# Side-chain replacements in a minibinder against a MaoC family dehydratase

The target is a MaoC family dehydratase from Actinomycetes.

Target sequence: MSSPVGLQPPPPVGTSLPSRVICQVREEDIRIVALLLRDPNPIHYDIDEVRRLGMGDRAINQGGATMAYVMDAVVSWAGSRAHLRSIDCSFRGSVMAGDDVEVGGIVTDVRADGPDFLVTVDVWADVVGGRRAIAGTSTVVWHGGAS

Starting binder sequence: MPWTLLAILAAANADRFRYIPDDPDEERFIITGESDDPAELERMADRIREQVREIFPDEPRLSVEIEITDDGDGDYTLRVTFIIRYDDDR

In silico complex, binder last:
């Protein structure tokens, strides 16, 4: 579906990435990821342990799974992993089973790089009605019509 | 796409996650974590090695470099670099 590299100008500073919402993170998916990663941490499946640690009353999503939401959004927006120059993010909070997670971003810099442009975006994953779980930046290469 | 599972593994063990795919012959996932207890970081490193062995038992293109450094302020930094190398068919 993606267009071939064309002569379109890069997005200007202030452009928002398409919003994505992961609705109601599923407890079963959290457990599947824990199994895939061989992750022994009980906060992903043992609600009594989550409560004991003062982390709430629902299973905690792995940070890596939450990070994957952000990476997928950036790669989809960039059109291809080949256009991705970097992702650099900090983990700031937990996502729990049942949360809705909004992934977004905004263009903060556009800079010529020979025939291409380097586009820098701030990116995030927010728990809807809650806190920011991930914040960071990404840089992508924009191929297209120079001005 | 094995990079997705590797990225999830890397980020699950991190305070900060960096992904650098701009080399045509390799990709790097870099994570860091800090602790005032270097033995804790050594245990984390051992766990990561075990996870890699279990998840990617026969992946010769994957290497993992692990470094623990003394920051000089009572903290230590664990740095783990996951490297996937590609031949000319990436």
């Amino acid at each position: 579906m993606s267009s071939p590299v064309g002569l379109q100008p890069p997005p200007p500073v202030g452009t928002s990435l398409p919003s994505r919402v992961i609705c109601q993170v599923r407890e079963e998916d959290i457990r599947i990821v824990a199994l895939l990663l061989r992750d022994p941490n009980p906060i992903h499946y043992d609600i009594d342990e989550v409560r004991r640690l003062g982390m709430g009353d629902r299973a905690i999503n792995q940070g890596g799974a939450t990070m994957a939401y952000v990476m997928d959004a950036v790669v989809s927006w960039a059109g291809s992993r080949a256009h991705l120059r970097s992702i650099d993010c900090s983990f700031r909070g937990s996502v729990m089973a049942g949360d809705d997670v909004e992934v977004g971003g905004i263009v903060t810099d556009v800079r010529a790089d020979g025939p291409d442009f380097l586009v820098t975006v701030d990116v995030w994953a927010d728990v809807v009605g809650g806190r920011r779980a991930i914040a960071g930046t990404s840089t992508v290469v924009w191929h297209g019509g120079a001005s | 796409m094995p990079w997705t599972l590797l990225a999830i593994l890397a980020a699950a063990n991190a305070d900060r996650f960096r992904y650098i795919p701009d080399d045509p012959d390799e990709e790097r996932f870099i994570i860091t974590g800090e602790s005032d207890d270097p033995a804790e970081l050594e245990r984390m490193a051992d766990r990561i090695r075990e996870q890699v062995r279990e998840i990617f038992p026969d992946e010769p293109r994957l290497s993992v470099e692990i470094e623990i450094t003394d920051d000089g302020d009572g903290d230590y930094t664990l740095r783990v670099t996951f490297i996937i190398r590609y031949d000319d068919d990436r």

All structures and binding effects described here are computed rather than measured, and may be mistaken.

## The rim of the interface and the contacts with target R81 and L37

The first mutant carries P60→E, in a binder loop that makes no lasting contact with the target. Predicted binding is essentially unchanged. The glutamate also finds no partner, which probably explains the indifference, and the starting design remains the running best.

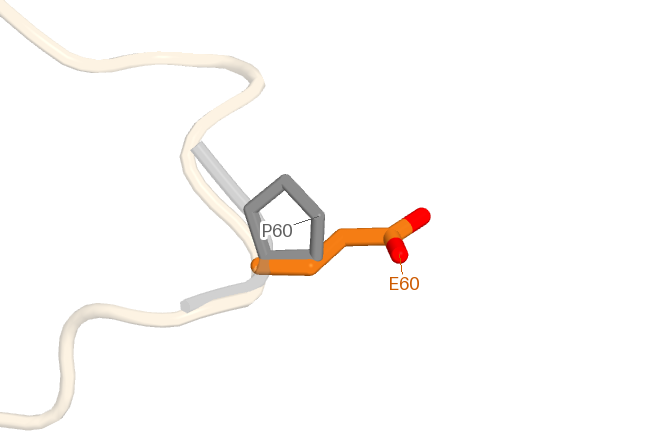
P60→E, with no target residue near enough to draw; in the close-ups, old side chains are gray, new ones orange and target residues blue. Here and below, any dashes link polar atoms that lie close in one sampled model; the description keeps to bonds found in a majority of the models.

The next mutant combines E27→W, in the binder's second strand, with Q51→E, in its second helix. E27 forms a salt bridge with target R81, and Q51 hydrogen-bonds to the backbone of target L37. Predicted binding is far weaker, and the binder cannot be placed reliably. Tryptophan cannot form the salt bridge, while glutamate lacks glutamine's hydrogen-bond donor, so either replacement could be responsible.

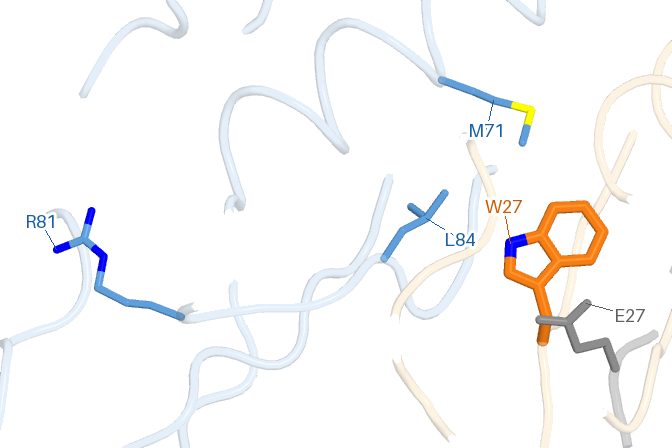
E27→W beside target M71, R81 and L84.

Q51→E is then paired with L5→G, at a first-helix residue that grazes target L36 and L37. The result is much weaker predicted binding, with no dependable model of the complex. Glycine may loosen the helix, and glutamate may forfeit the bond to target L37; the two effects cannot be separated.

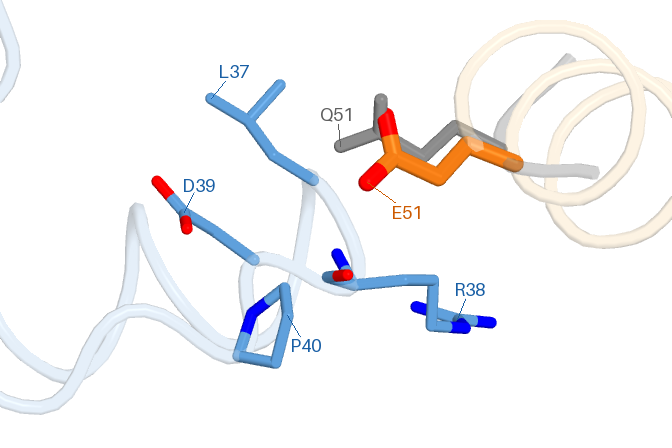
Q51→E, overlaid on the earlier design's pose, with target L37, R38, D39 and P40.

A single replacement, E27→P, again alters the partner of target R81. Predicted binding weakens and the binder's position becomes uncertain. Loss of the charge pair is a plausible cause, although proline could also distort the strand.

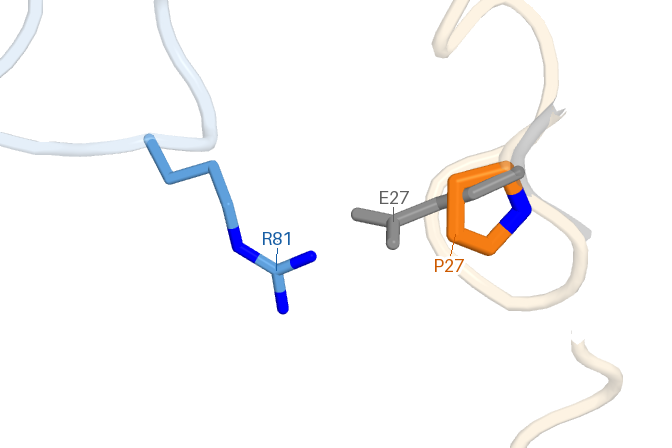
E27→P next to target R81.

## The first helix and the loop that follows it

Binder L9 rests against target L37, and A14, in the loop after the first helix, lightly touches target F91. With L9→N and A14→F together, predicted binding is weaker and no clear binding arrangement emerges. Asparagine may be a poor partner for leucine, or phenylalanine may crowd the loop.

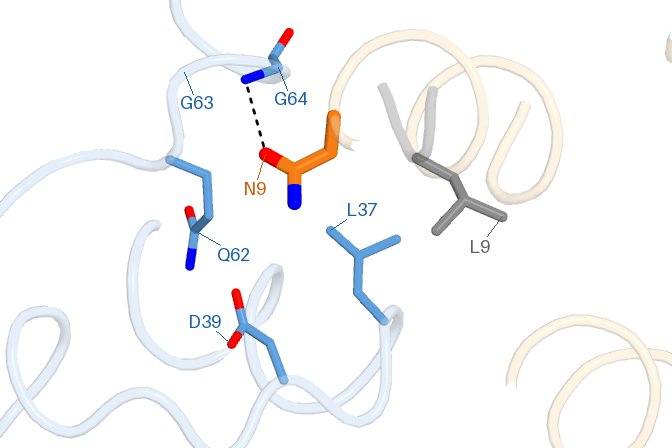
L9→N near target L37, D39, Q62, G63 and G64.

T4→Y enlarges a first-helix residue that has no consistent contact with the target. Predicted binding stays about level. The tyrosine makes no stable contact either, and binder Y19 loses touch with target M71. The added bulk apparently contributes little here, and it is not kept.

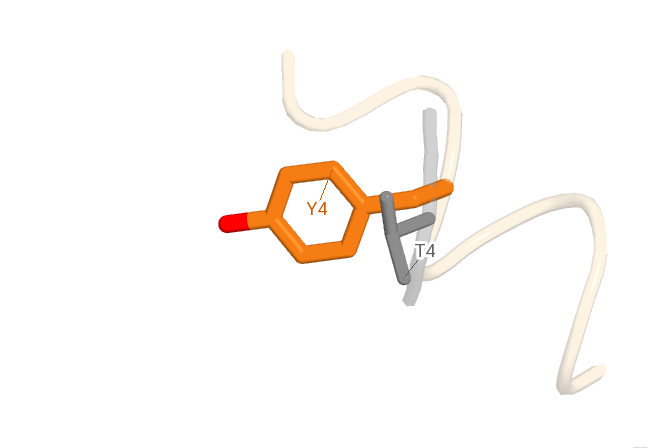
T4→Y, with no target residue close enough to show.

The binder alanine at the edge of target F91 is next replaced alone, by A14→V. This gives weaker predicted binding and an unresolved placement. Valine branches close to the backbone, which may be awkward in a loop that accommodates alanine.

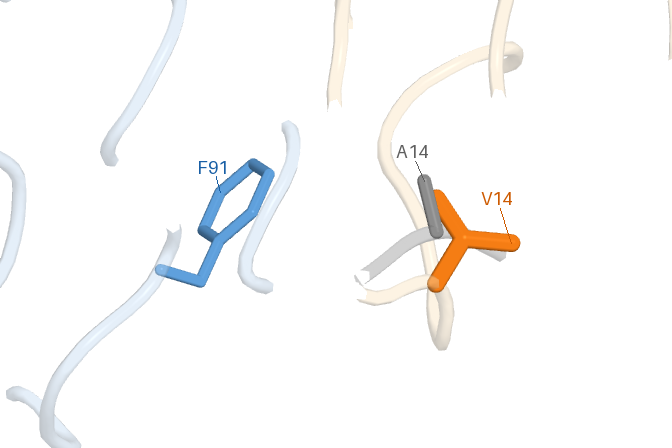
A14→V beside target F91.

Another mutant joins I8→V to E27→Y. I8, in the first helix, lies against target L37, G64 and A68, while E27 pairs with target R81. Predicted binding is far weaker, and the modelled complex is too uncertain to interpret. A shorter side chain may underfill the nonpolar patch, but the missing negative charge could matter as much.

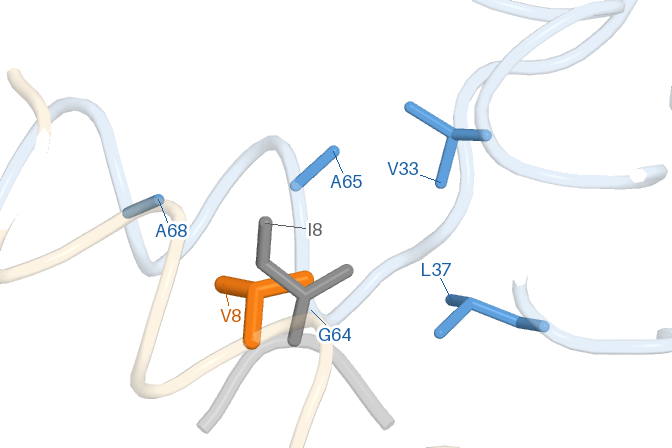
I8→V among target V33, L37, G64, A65 and A68.

I8→M puts a longer, unbranched side chain on the same patch of target L37, G64 and A68. Predicted binding is stronger, and this mutant becomes the running best. Methionine meets the same residues, while binder L9 eases away from target L37. The contacts alone do not explain the gain, though a flexible chain may fit this surface more closely.

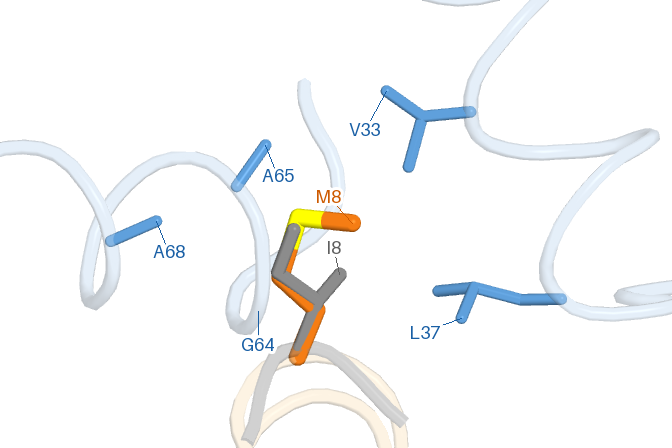
I8→M among target V33, L37, G64, A65 and A68.

## The ends of the binder's strands and the flanking helices

In the running best, L9 only brushes target L37, and P21, just past the first strand, leans on target R85. Combining L9→R with P21→L makes predicted binding weaker. The arginine hydrogen-bonds to the backbone of target L37 and R38 and touches L37 and D39; the leucine keeps the R85 contact and adds a backbone hydrogen bond to it. However, binder W3 loses target M71 and R81, and binder L5 trades target L36 for L37. A shifted first helix may cost more than the new bonds provide.

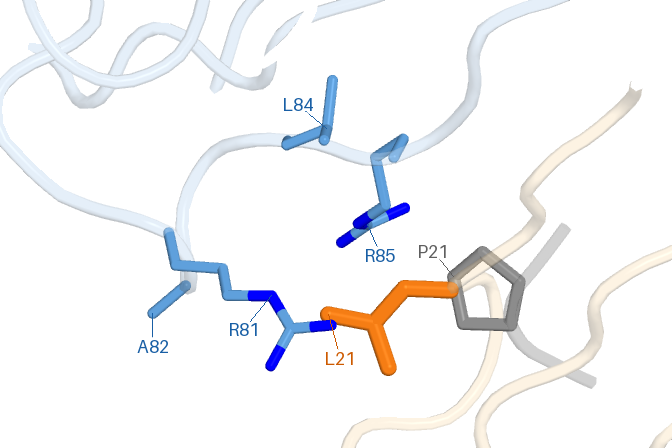
P21→L near target R81, A82, L84 and R85.

E26→V changes a second-strand residue with no regular target partner. There is no appreciable change in predicted binding. Valine likewise stays out of the interface, and the loss of binder L5's contact with target L36 seems to matter little. The running best keeps E26.

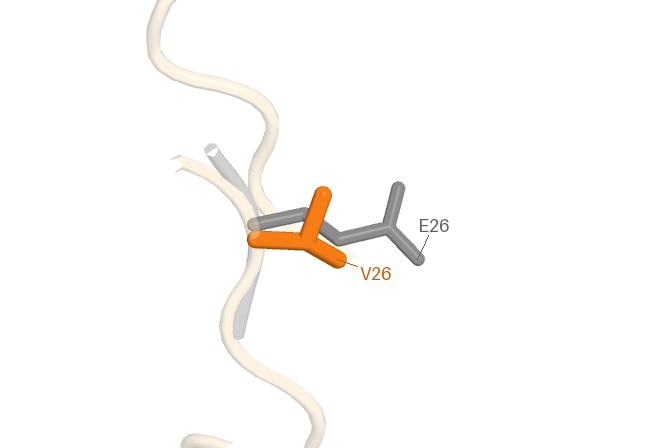
E26→V, with no target residue within drawing range.

T4→Y, at a position still clear of the target, is now combined with R47→Q, at a second-helix residue that skims target P40. Predicted binding is stronger, and both replacements enter the running best. Y4 lightly touches target A68, M71, D72 and V75, Q47 settles against target P40, and binder Q51 gains contact with target R38. Removing a positive charge near R38 may help. Still, R47→Q is never tested alone, and tyrosine's earlier neutrality comes from a binder with I8, so the credit stays with the pair.

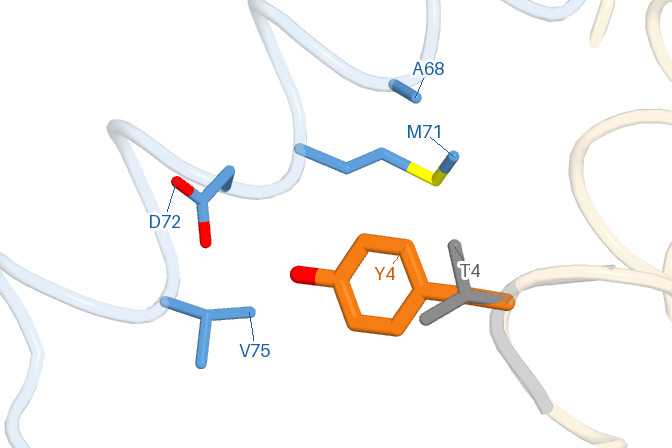
T4→Y facing target A68, M71, D72 and V75.

## The nonpolar patch and the strand pairing

Binder A14 now sits squarely against target F91. With A14→K, predicted binding becomes much weaker and the model offers no trustworthy placement. A long, charged side chain probably fits badly in this small space beside an aromatic ring.

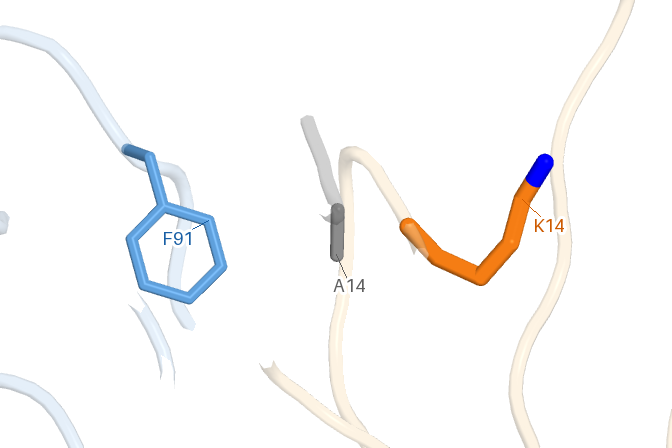
A14→K beside target F91.

M8→I and Q51→E follow together. In the running best, M8 covers target V33, L37, G64, A65 and A68, and Q51 bonds to the backbone of target L37 while touching R38. Predicted binding is far weaker, without a well-defined complex. Since the starting design adopts a clear pose with isoleucine, suspicion falls on E51, shared by three mutants with large predicted losses but never isolated.

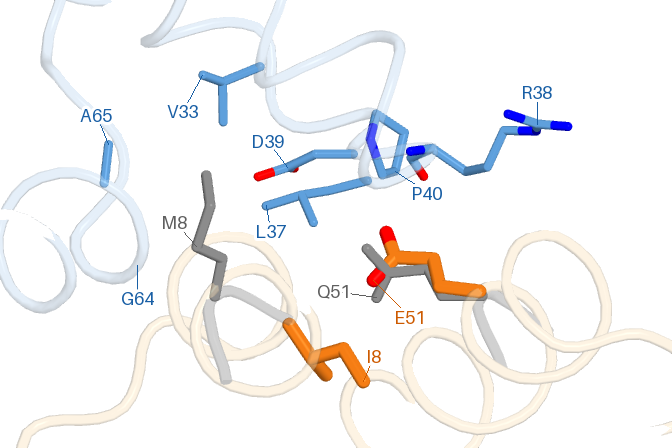
M8→I and Q51→E, overlaid on the earlier design's pose, with target V33, L37, R38, D39, P40, G64 and A65.

D15→M and R18→H both alter the binder's first strand, where D15 makes a backbone hydrogen bond with target F91 and R18 lies against target D88. Much weaker predicted binding results, and the binder's location is unclear. Histidine is shorter than arginine and mostly uncharged, so it may suit D88 less well. Losing the aspartate could also unsettle the start of the strand.

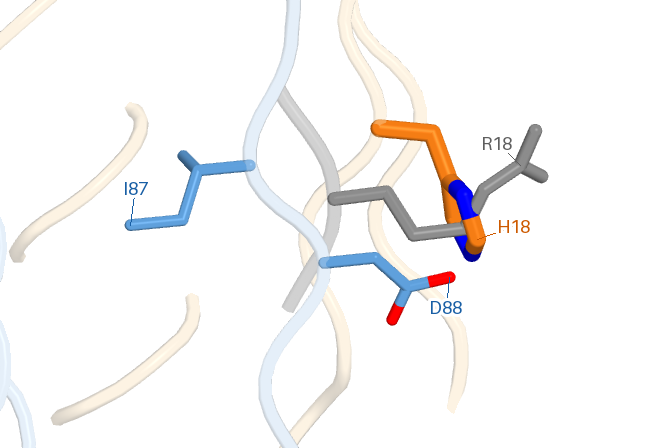
R18→H next to target I87 and D88.

The next mutant pairs M8→Y, on the patch around target G64, with D15→I, at the backbone link to target F91. Predicted binding is again far weaker. Tyrosine keeps target V33, L37, G64 and A68 but not A65, and I15 preserves the backbone bond. Binder Y19 and P21 even gain contacts, with target M71 and L84 respectively. These changes hardly account for the loss; a rigid ring may fit poorly, or the strand may need its aspartate.

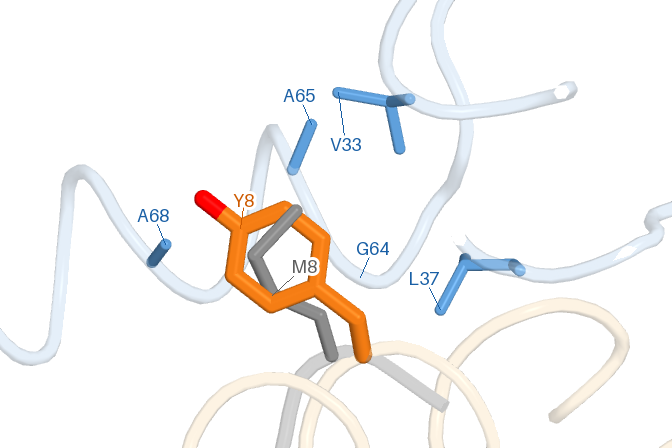
M8→Y among target V33, L37, G64, A65 and A68.

M8→K alone places a chain of similar length on the patch that methionine covers, from target V33 to A68. Predicted binding is weaker. Lysine retains target L37, G64 and A68 but misses V33 and A65, although binder L5 gains target L37 and binder F17 gains target F91. Burying a charge on this nonpolar surface is the likely penalty.

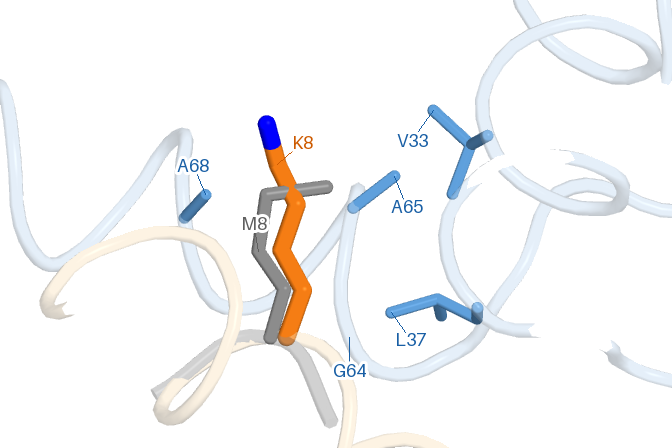
M8→K among target V33, L37, G64, A65 and A68.

A14→V is repeated in the present running best, where the alanine rests on target F91. This time predicted binding is far weaker. Valine keeps that contact, while binder F17 moves from target I87 toward F91. The extra bulk may displace the strand, consistent with the predicted losses in every mutant that enlarges A14.

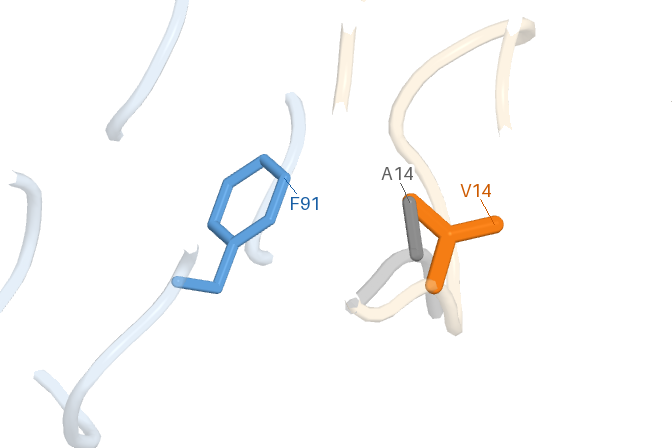
A14→V against target F91.

P21→G replaces the binder proline that leans on target R85. Predicted binding is far stronger, making this mutant the running best. G21 forms a backbone hydrogen bond with R85, binder Y19 gains target R85 and S86, and binder W3 gains target L84. Proline has no backbone NH, so replacing it probably lets the strand pairing extend. Leucine makes such a bond too, in the weaker-predicted mutant with L9→R, so either glycine's small size and flexibility also matter or the arginine masks a benefit.

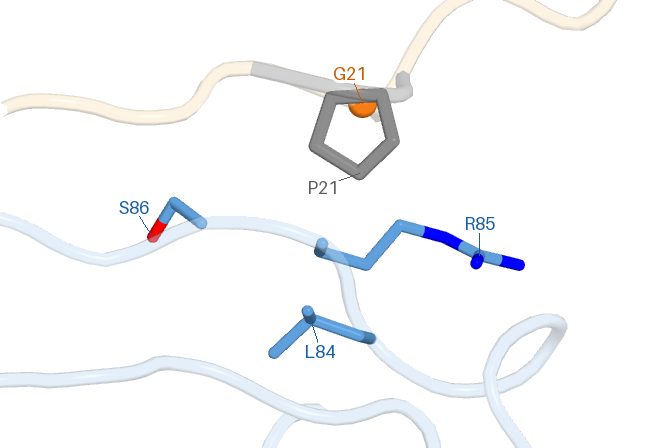
P21→G alongside target L84, R85 and S86.

## The interface as a whole

The best design overall carries T4→Y, I8→M, P21→G and R47→Q. Its predicted binding is far stronger than that of the starting design, and its interface is modelled with confidence.

Final binder sequence: MPWYLLAMLAAANADRFRYIGDDPDEERFIITGESDDPAELERMADQIREQVREIFPDEPRLSVEIEITDDGDGDYTLRVTFIIRYDDDR

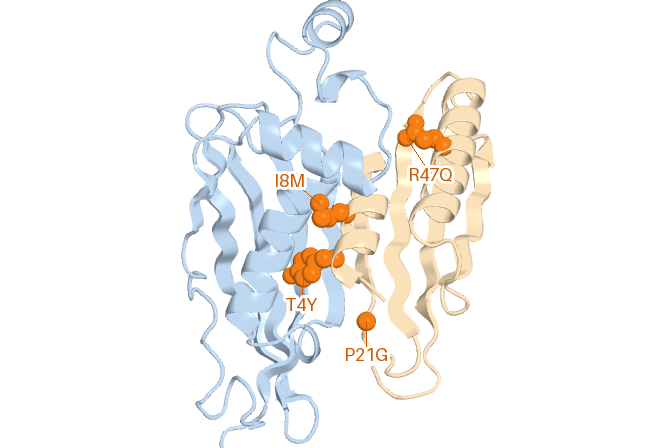
The final complex, with the target pale blue, the binder pale orange and side chains that differ from the start as orange spheres.

The predictions favor a binder strand that pairs with the target's exposed strand, through backbone bonds from binder D15, F17, Y19 and G21 to target F91, C89, I87 and R85. Along it, aromatic F17 covers target M67, M71 and I87, Y19 covers target L84 to S86, and arginines R16 and R18 pair with target D88. Glycine is preferred to proline at position 21, and small alanine to larger residues at position 14.

On the first helix, the predictions favor flexible, uncharged methionine at position 8 for the patch around target L37 and G64, with binder W3, A7 and A11 covering target M71 and M67. Around the edge, the best design keeps acidic E27 and E54 opposite target R81 and R38, glutamine at 51 for the backbone of target L37, and glutamine at 47 against target P40. Binder positions 26 and 60 tolerate the replacements tried.

The predictions argue against a charge at binder position 8, bulk at 14 and proline at 21 or 27. Less directly, since the evidence comes from combined replacements, they also discourage glutamate at 51, aromatic residues at 27 and the loss of D15.